# Mutating a nanobody against 5-formyltetrahydrofolate cyclo-ligase

The starting design was a 123-residue nanobody set against a strand, a helix end and the adjoining loop of 5-formyltetrahydrofolate cyclo-ligase from Terasakiella. All structures and binding outcomes here were computed, not measured.

Target sequence: MLDLDDQKAQLRTKMLFKRKSISLSGQDVRLKETFFSTDLFTDYKKVAAYWPMAGELDVRALLHALSAEGRTCALPIVKKKHAPLVFLHWQTGDVLIKGAHGTQQPEPSVAELIPDLALVPLLGFDQKGGRLGFGGGYYDRTLEAYPQIKTIGVAFDEQEVDHIPMDVFDQKMDWILTPTRVIEIQEES

Starting nanobody: QLQLVESGGGLVQAGGSLRLSCTASGFKVQMGWFRQGPGKEREFVASISRLGSRTNYADSVKGRFTISRDNAKNTLYLQMNSLKSEDTAVYYCAATNVYYPVPVLPPELMDYWGKGTRVTVSS

Modelled complex:
């Protein structure tokens, strides 16, 4: 049996390859429609999202709709290596600059906030809320530091697997959002 | 595990009314009512979102049945008015952890089922 780090690394490679074959047409709009089709998220006033990198599910249609609806929106930055993410205010029309690892982010002088709901990117998920991330641990550290933040793992339906290898430091999602459904994650036992 | 217990079934004359209740042991994202008539497969009746703001109904019951929920009491309701003989069935409460934004829920998507309560509509 491979150790946990090897299992995660193998799964990441498999899921990155799988993601290249996923049709992107219309998924951003369907994701937005699915998010707003439920009453689960109406009471979250401060919503963090990510600015998608190539291949990630594009949440920008949703993010712009949240901004237009009047919610306080934020995007993450890596302010310090190996530390929790910092979330900076963002609204439709704001100029973004290039951040660490080619990400897009607000100017660092923009106001910081702690969101009540965060949209979290992933490579894979399971029905128990396991999330396979990109290996940096930033969201896990952030959720450990701010356990009050509720999380939505954002995924293509094709990114579901039977089991995500998890260690004691990996943080589970509260929900998974795909273009076709919302999964509420339940604690077993 | 989630427990669902239906009540309120019985015999009622056509044109009459009946209110079904389902007590749940916990919260689920989407809940609904299904029914199985004599010699028929289980079919969707109505569904309601977690906060109650979104409801869906089978065409055969629209305007006659009203689904509602009281989350403080963990209770789901089905108000059935203008009952017809075709409404005779065992009525089931069901729940799932997954919200599907579709107007009709297939029974296959539900994770938890009650044992059912019988409704008989006489002429």

Numbering is sequential along each chain and follows no antibody scheme. Binder N97 and Y99 made backbone hydrogen bonds with target E184 and V182 on the strand. Binder residues 49 to 54 gathered around target D39 in the loop, while binder V29 and R50 both reached target L40 and E184.

## 1. R50->T, R54->H and V98->Y

Binder R50 had formed a salt bridge with target E184, R54 had hydrogen-bonded to the backbone of target F36 and S37, and V98 had rested on target R181 and I183. Together, the mutations made predicted binding far worse. The variant could not be placed reliably. Losing the salt bridge may have contributed, but the three effects could not be separated.

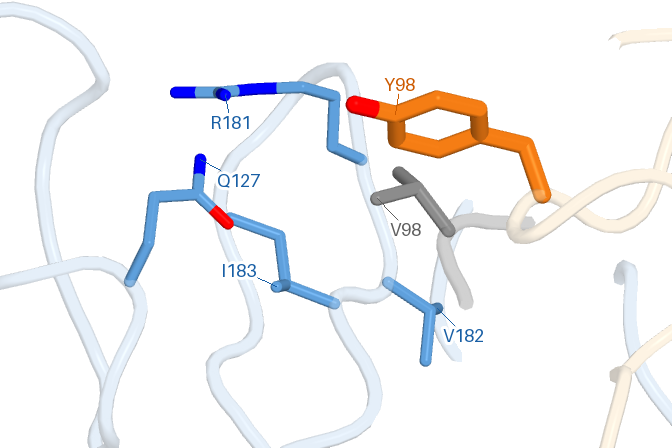
V98->Y near target Q127, R181, V182 and I183, with the old side chain gray, the new one orange and target residues blue. Each close-up shows one of several predicted models, with close polar atoms joined by dashes; the text follows the consensus of the predictions, so the two can differ.

## 2. Y99->I

Besides pairing with the strand, binder Y99 had lain against target S37 and T38 and hydrogen-bonded to the S37 backbone. With isoleucine, predicted binding deteriorated. No dependable pose emerged; a short, branched side chain probably could not cover the same surface as a flat ring.

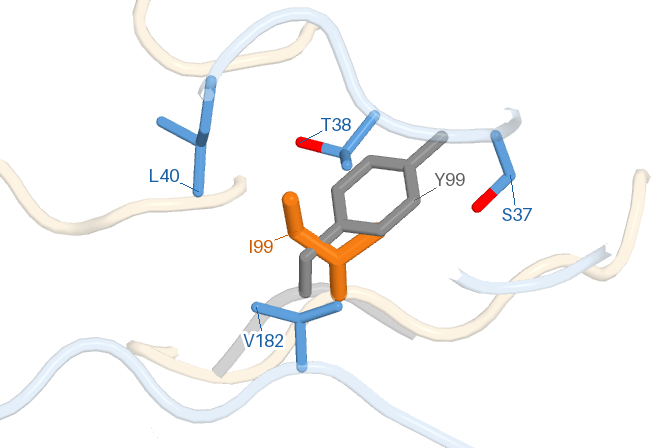
Y99->I beside target S37, T38, L40 and V182.

## 3. F27->Y, N97->D and Y99->L

Binder F27 had made no steady target contact, whereas N97 had engaged target E184 and Q186, and Y99 target S37, T38 and V182. This variant was predicted to bind far less tightly than the starting design. Its placement was uncertain. Plausible causes included losing the ring at 99 and putting a negative charge near target E184.

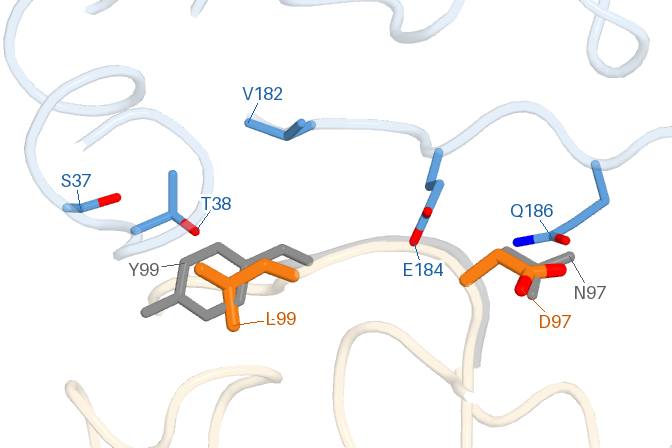
Y99->L and N97->D, overlaid on the earlier pose, with target S37, T38, V182, E184 and Q186.

## 4. L51->P

Binder L51 had touched target D39 and hydrogen-bonded to it through its backbone. Once proline was introduced, the modelled interaction strengthened, and the mutation was carried forward.

Proline, having no amide hydrogen, gave up that bond but lay against both target D39 and L40. Elsewhere, binder K28 gained a hydrogen bond to target Q186, and binder V29 reached target W175. Binder R54 shifted its packing from target S37 to D39, while binder S53 stopped packing against D39. The proline ring may have held the loop in a shape that seated the whole nanobody better.

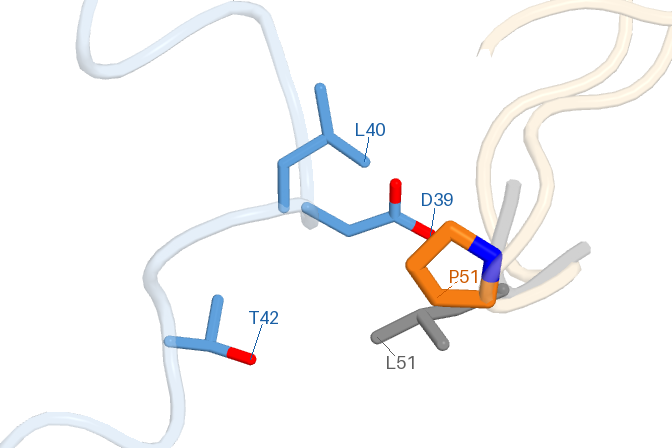
L51->P beside target D39, L40 and T42.

## 5. Y99->D

In the best design so far, binder Y99 had packed against target S37, T38 and V182, with hydrogen bonds to S37 and V182. Aspartate was a large predicted regression. No trustworthy pose was found. The mutation removed the ring and brought a carboxylate near target D39, both probably costly.

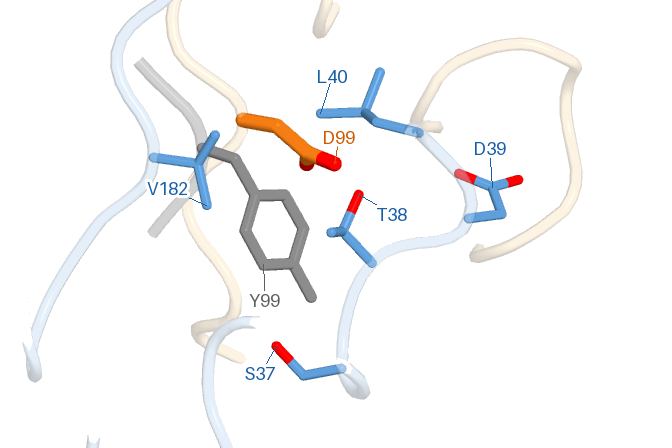
Y99->D, overlaid on the earlier pose, with target S37, T38, D39, L40 and V182.

## 6. S49->T, R50->S and Y100->N

Binder S49 had hydrogen-bonded to target D39, R50 had paired with target E184, and Y100 had leaned on target R181. These mutations made computed binding far worse, and the binding geometry was unresolved. As in the first variant, the salt-bridging arginine was gone, but crowding at 49 or losing the ring at 100 could also have been responsible.

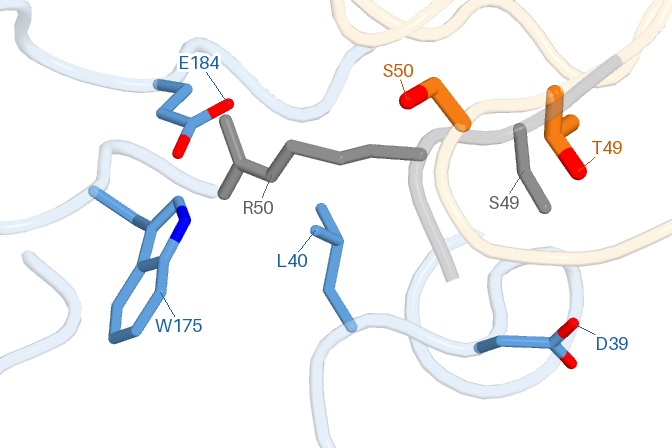
R50->S and S49->T with target D39, L40, W175 and E184.

## 7. V29->D

Binder V29 had nestled among target L40, W175 and E184. For the aspartate variant, expected binding deteriorated sharply. There was no reliable pose to inspect, but a carboxylate here would probably have to shed water against leucine and tryptophan while facing a like charge.

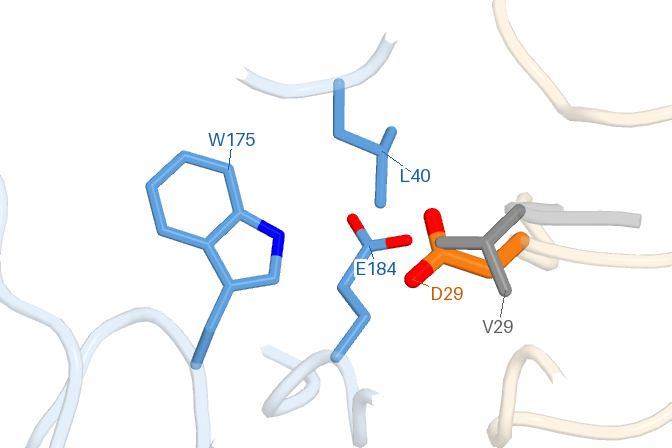
V29->D among target L40, W175 and E184.

## 8. S53->G

Binder S53 had hydrogen-bonded to target D39 through both backbone and hydroxyl. The glycine variant was predicted to bind far less tightly than the best design so far, and it took up no convincing position. Glycine removed the hydroxyl and probably loosened the loop that presented the other donors to target D39.

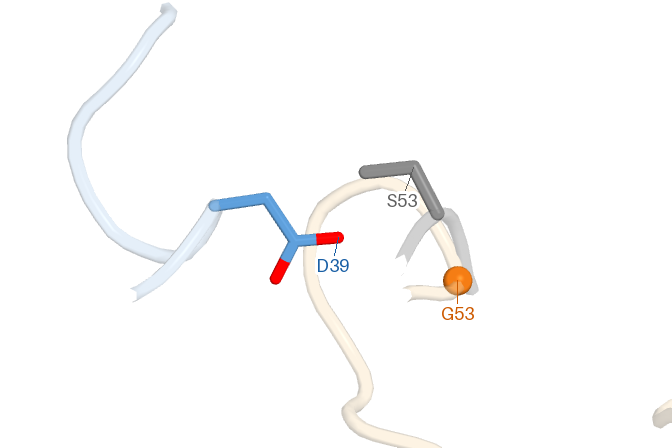
S53->G, overlaid on the earlier pose, with target D39.

## 9. R54->I, N97->H and Y99->F

Binder R54 had bonded to the backbone of target F36 and S37 and touched D39. The side chains of binder N97 and Y99 had hydrogen-bonded to target Q186 and S37, respectively. With all three mutations introduced, the predicted interaction strengthened, and they were kept alongside P51.

Binder I54 packed against target T38 and D39. H97 exchanged the hydrogen bond to target Q186 for one to target Q127, and F99 still covered target S37 and T38. Both kept their backbone pairing with the strand. The arginine and tyrosine side-chain hydrogen bonds were therefore dispensable in this combination, although no single mutation could be credited with the gain.

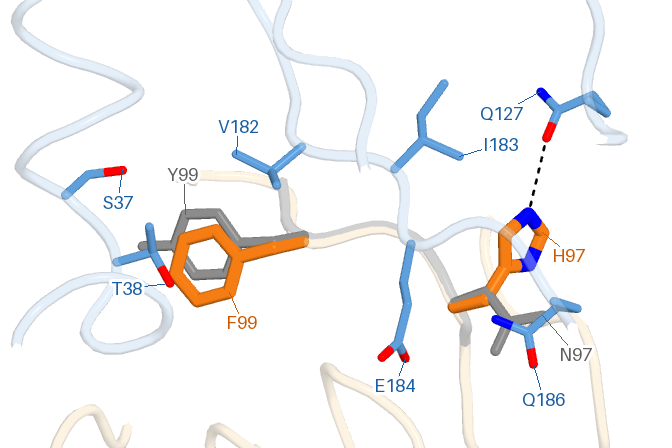
Y99->F and N97->H with target S37, T38, Q127, V182, I183, E184 and Q186.

## 10. P101->N

Binder P101 had rested on target T180. Asparagine was a predicted regression from the best design so far. Yet N101 hydrogen-bonded to target T34 and paired backbones with target T180. Perhaps those bonds only replaced ones to water and did not repay the loss of proline's rigidity.

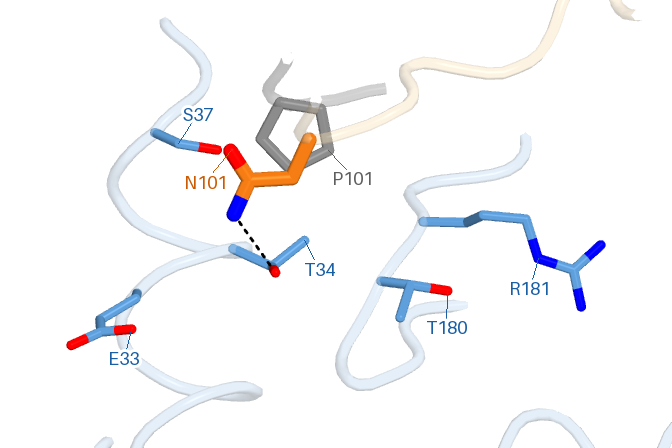
P101->N near target E33, T34, S37, T180 and R181.

## 11. V29->L

Binder V29 had remained in contact with target L40, W175 and E184. Leucine made modelled binding far worse. It touched only target L40, losing W175 and E184. Taken with the aspartate variant, this suggested that the site needed valine's compact shape as well as its nonpolar character.

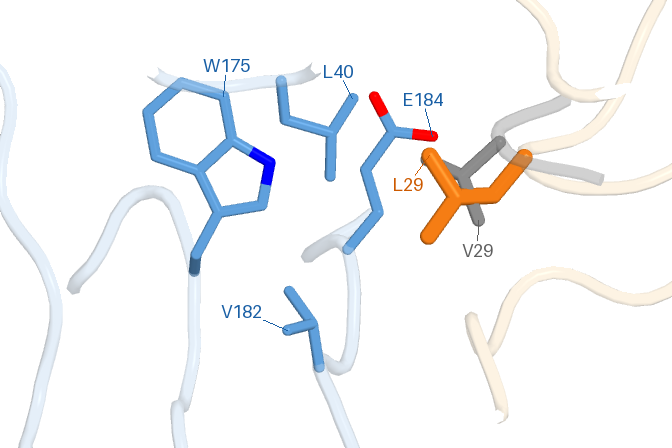
V29->L with target L40, W175, V182 and E184.

## 12. V29->M, P51->N and S53->F

Binder V29 had occupied the patch by target W175, P51 had lain on target D39 and L40, and S53 had hydrogen-bonded to D39. Predicted binding deteriorated greatly, leaving no well-defined pose. Each mutation was suspect: methionine was longer than valine, asparagine freed the backbone, and phenylalanine replaced a small donor with a bulky ring.

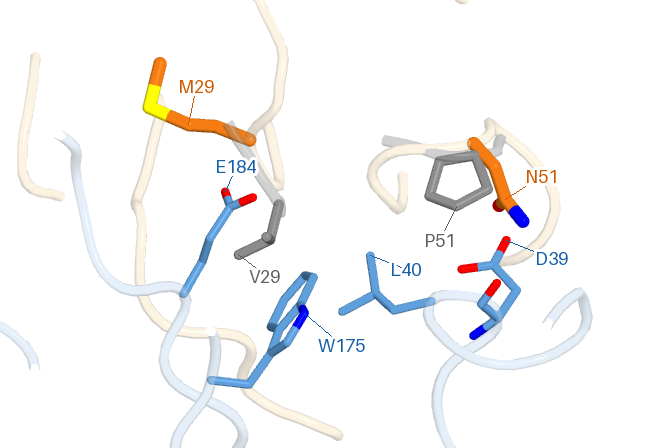
P51->N and V29->M, overlaid on the earlier pose, with target D39, L40, W175 and E184.

## 13. V98->T

Binder V98 had sat against target R181 and I183. The threonine variant was predicted to bind about as tightly as the best design so far, and valine was retained. T98 kept the same contacts, although binder P101 lost its packing against target T180. Threonine's nearly identical shape probably explained the tolerance.

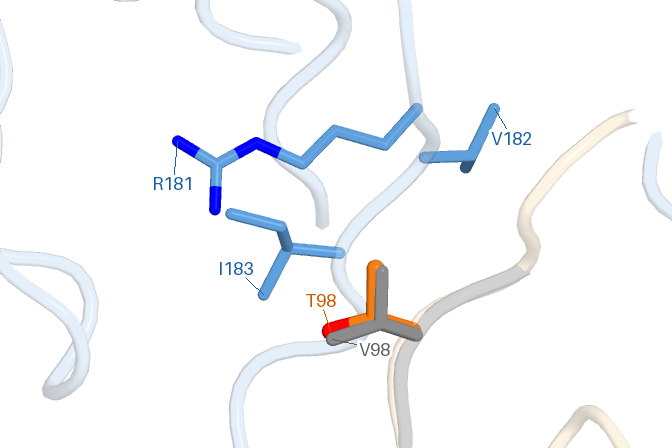
V98->T beside target R181, V182 and I183.

## 14. P51->F, I54->S and F99->Y

Binder P51 had contacted target D39 and L40, I54 target T38 and D39, and F99 target S37, T38 and V182. Once these were replaced, the computed interaction weakened greatly, and the nanobody could not be positioned with confidence. Tyrosine had served at 99 in earlier designs, so the changes at 51 and 54 seemed the likelier causes, though neither was isolated.

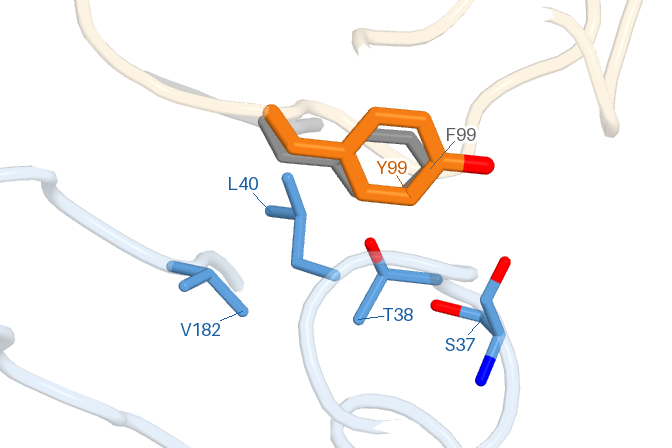
F99->Y, overlaid on the earlier pose, with target S37, T38, L40 and V182.

## 15. E108->S

Binder E108 had made no persistent contact with the target. Serine was a predicted improvement on the best design so far and was carried forward. It made no persistent contact either, so the interface did not explain the gain. Removing a negative charge might have eased the approach to a site bearing acidic residues, but that was conjecture.

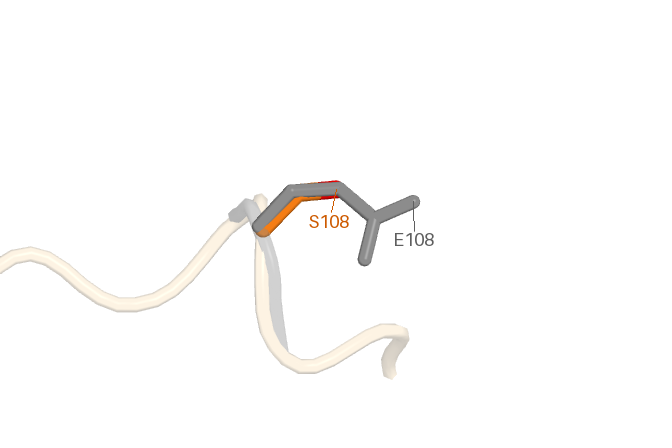
E108->S, with no target residue close enough to be drawn.

## 16. P101->N

In the design carrying S108, binder P101 had only grazed target T34, S37, T180 and R181. Asparagine again made predicted binding worse. It paired backbones with target T180, this time without the bond to target T34. Since proline had touched so little, its value probably lay in shaping the loop.

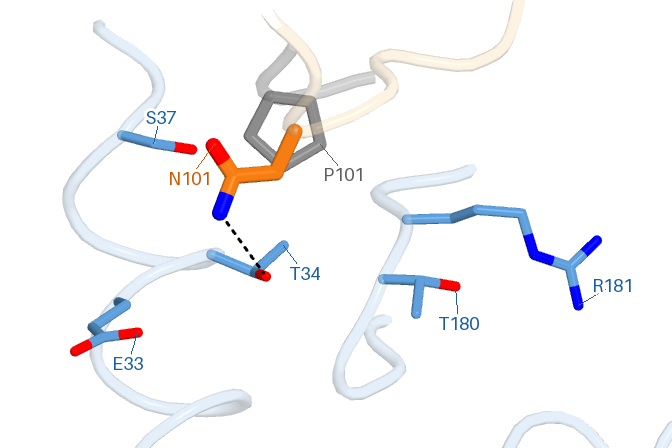
P101->N with target E33, T34, S37, T180 and R181.

## The final design and what the target wants

The best design overall was variant 15, carrying L51->P, R54->I, N97->H, Y99->F and E108->S. It was predicted to bind far better than the starting design, with a confidently modelled interface.

Final nanobody: QLQLVESGGGLVQAGGSLRLSCTASGFKVQMGWFRQGPGKEREFVASISRPGSITNYADSVKGRFTISRDNAKNTLYLQMNSLKSEDTAVYYCAATHVFYPVPVLPPSLMDYWGKGTRVTVSS

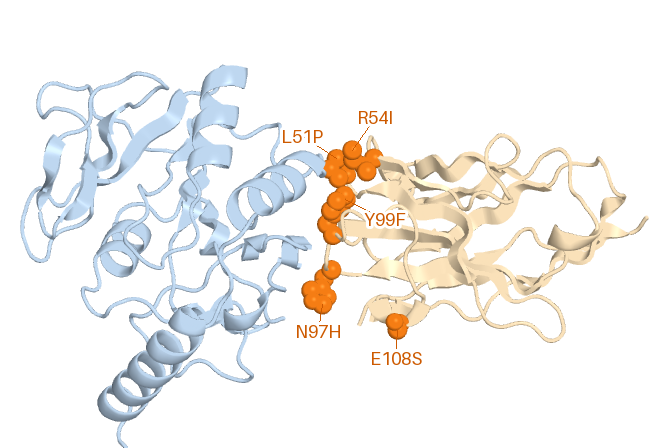
The final complex, with the target pale blue, the binder pale orange and side chains that differ from the start as orange spheres.

Along the target strand, the predictions favored backbone pairing from binder 97 and 99 to target E184 and V182, with an aromatic ring at 99 covering target S37, T38 and L40. Binder H97 added a hydrogen bond to target Q127, and K28 one to target Q186. Either valine or threonine suited binder 98 against target R181 and I183, with binder Y100 also resting on R181.

Around target D39, they favored small hydroxyl donors at binder 49 and 53, with direct evidence only for 53, and proline at 51. Isoleucine fitted at 54. Nearby, they favored a compact valine at binder 29 against target L40 and W175, and every improved design kept the salt bridge from binder R50 to target E184. At the margins and beyond, proline was preferred at binder 101 and serine at 108.

The predictions argued against an acidic or larger side chain at binder 29, glycine at 53, a nonaromatic residue at 99, and trading the proline at 101 for extra hydrogen bonds.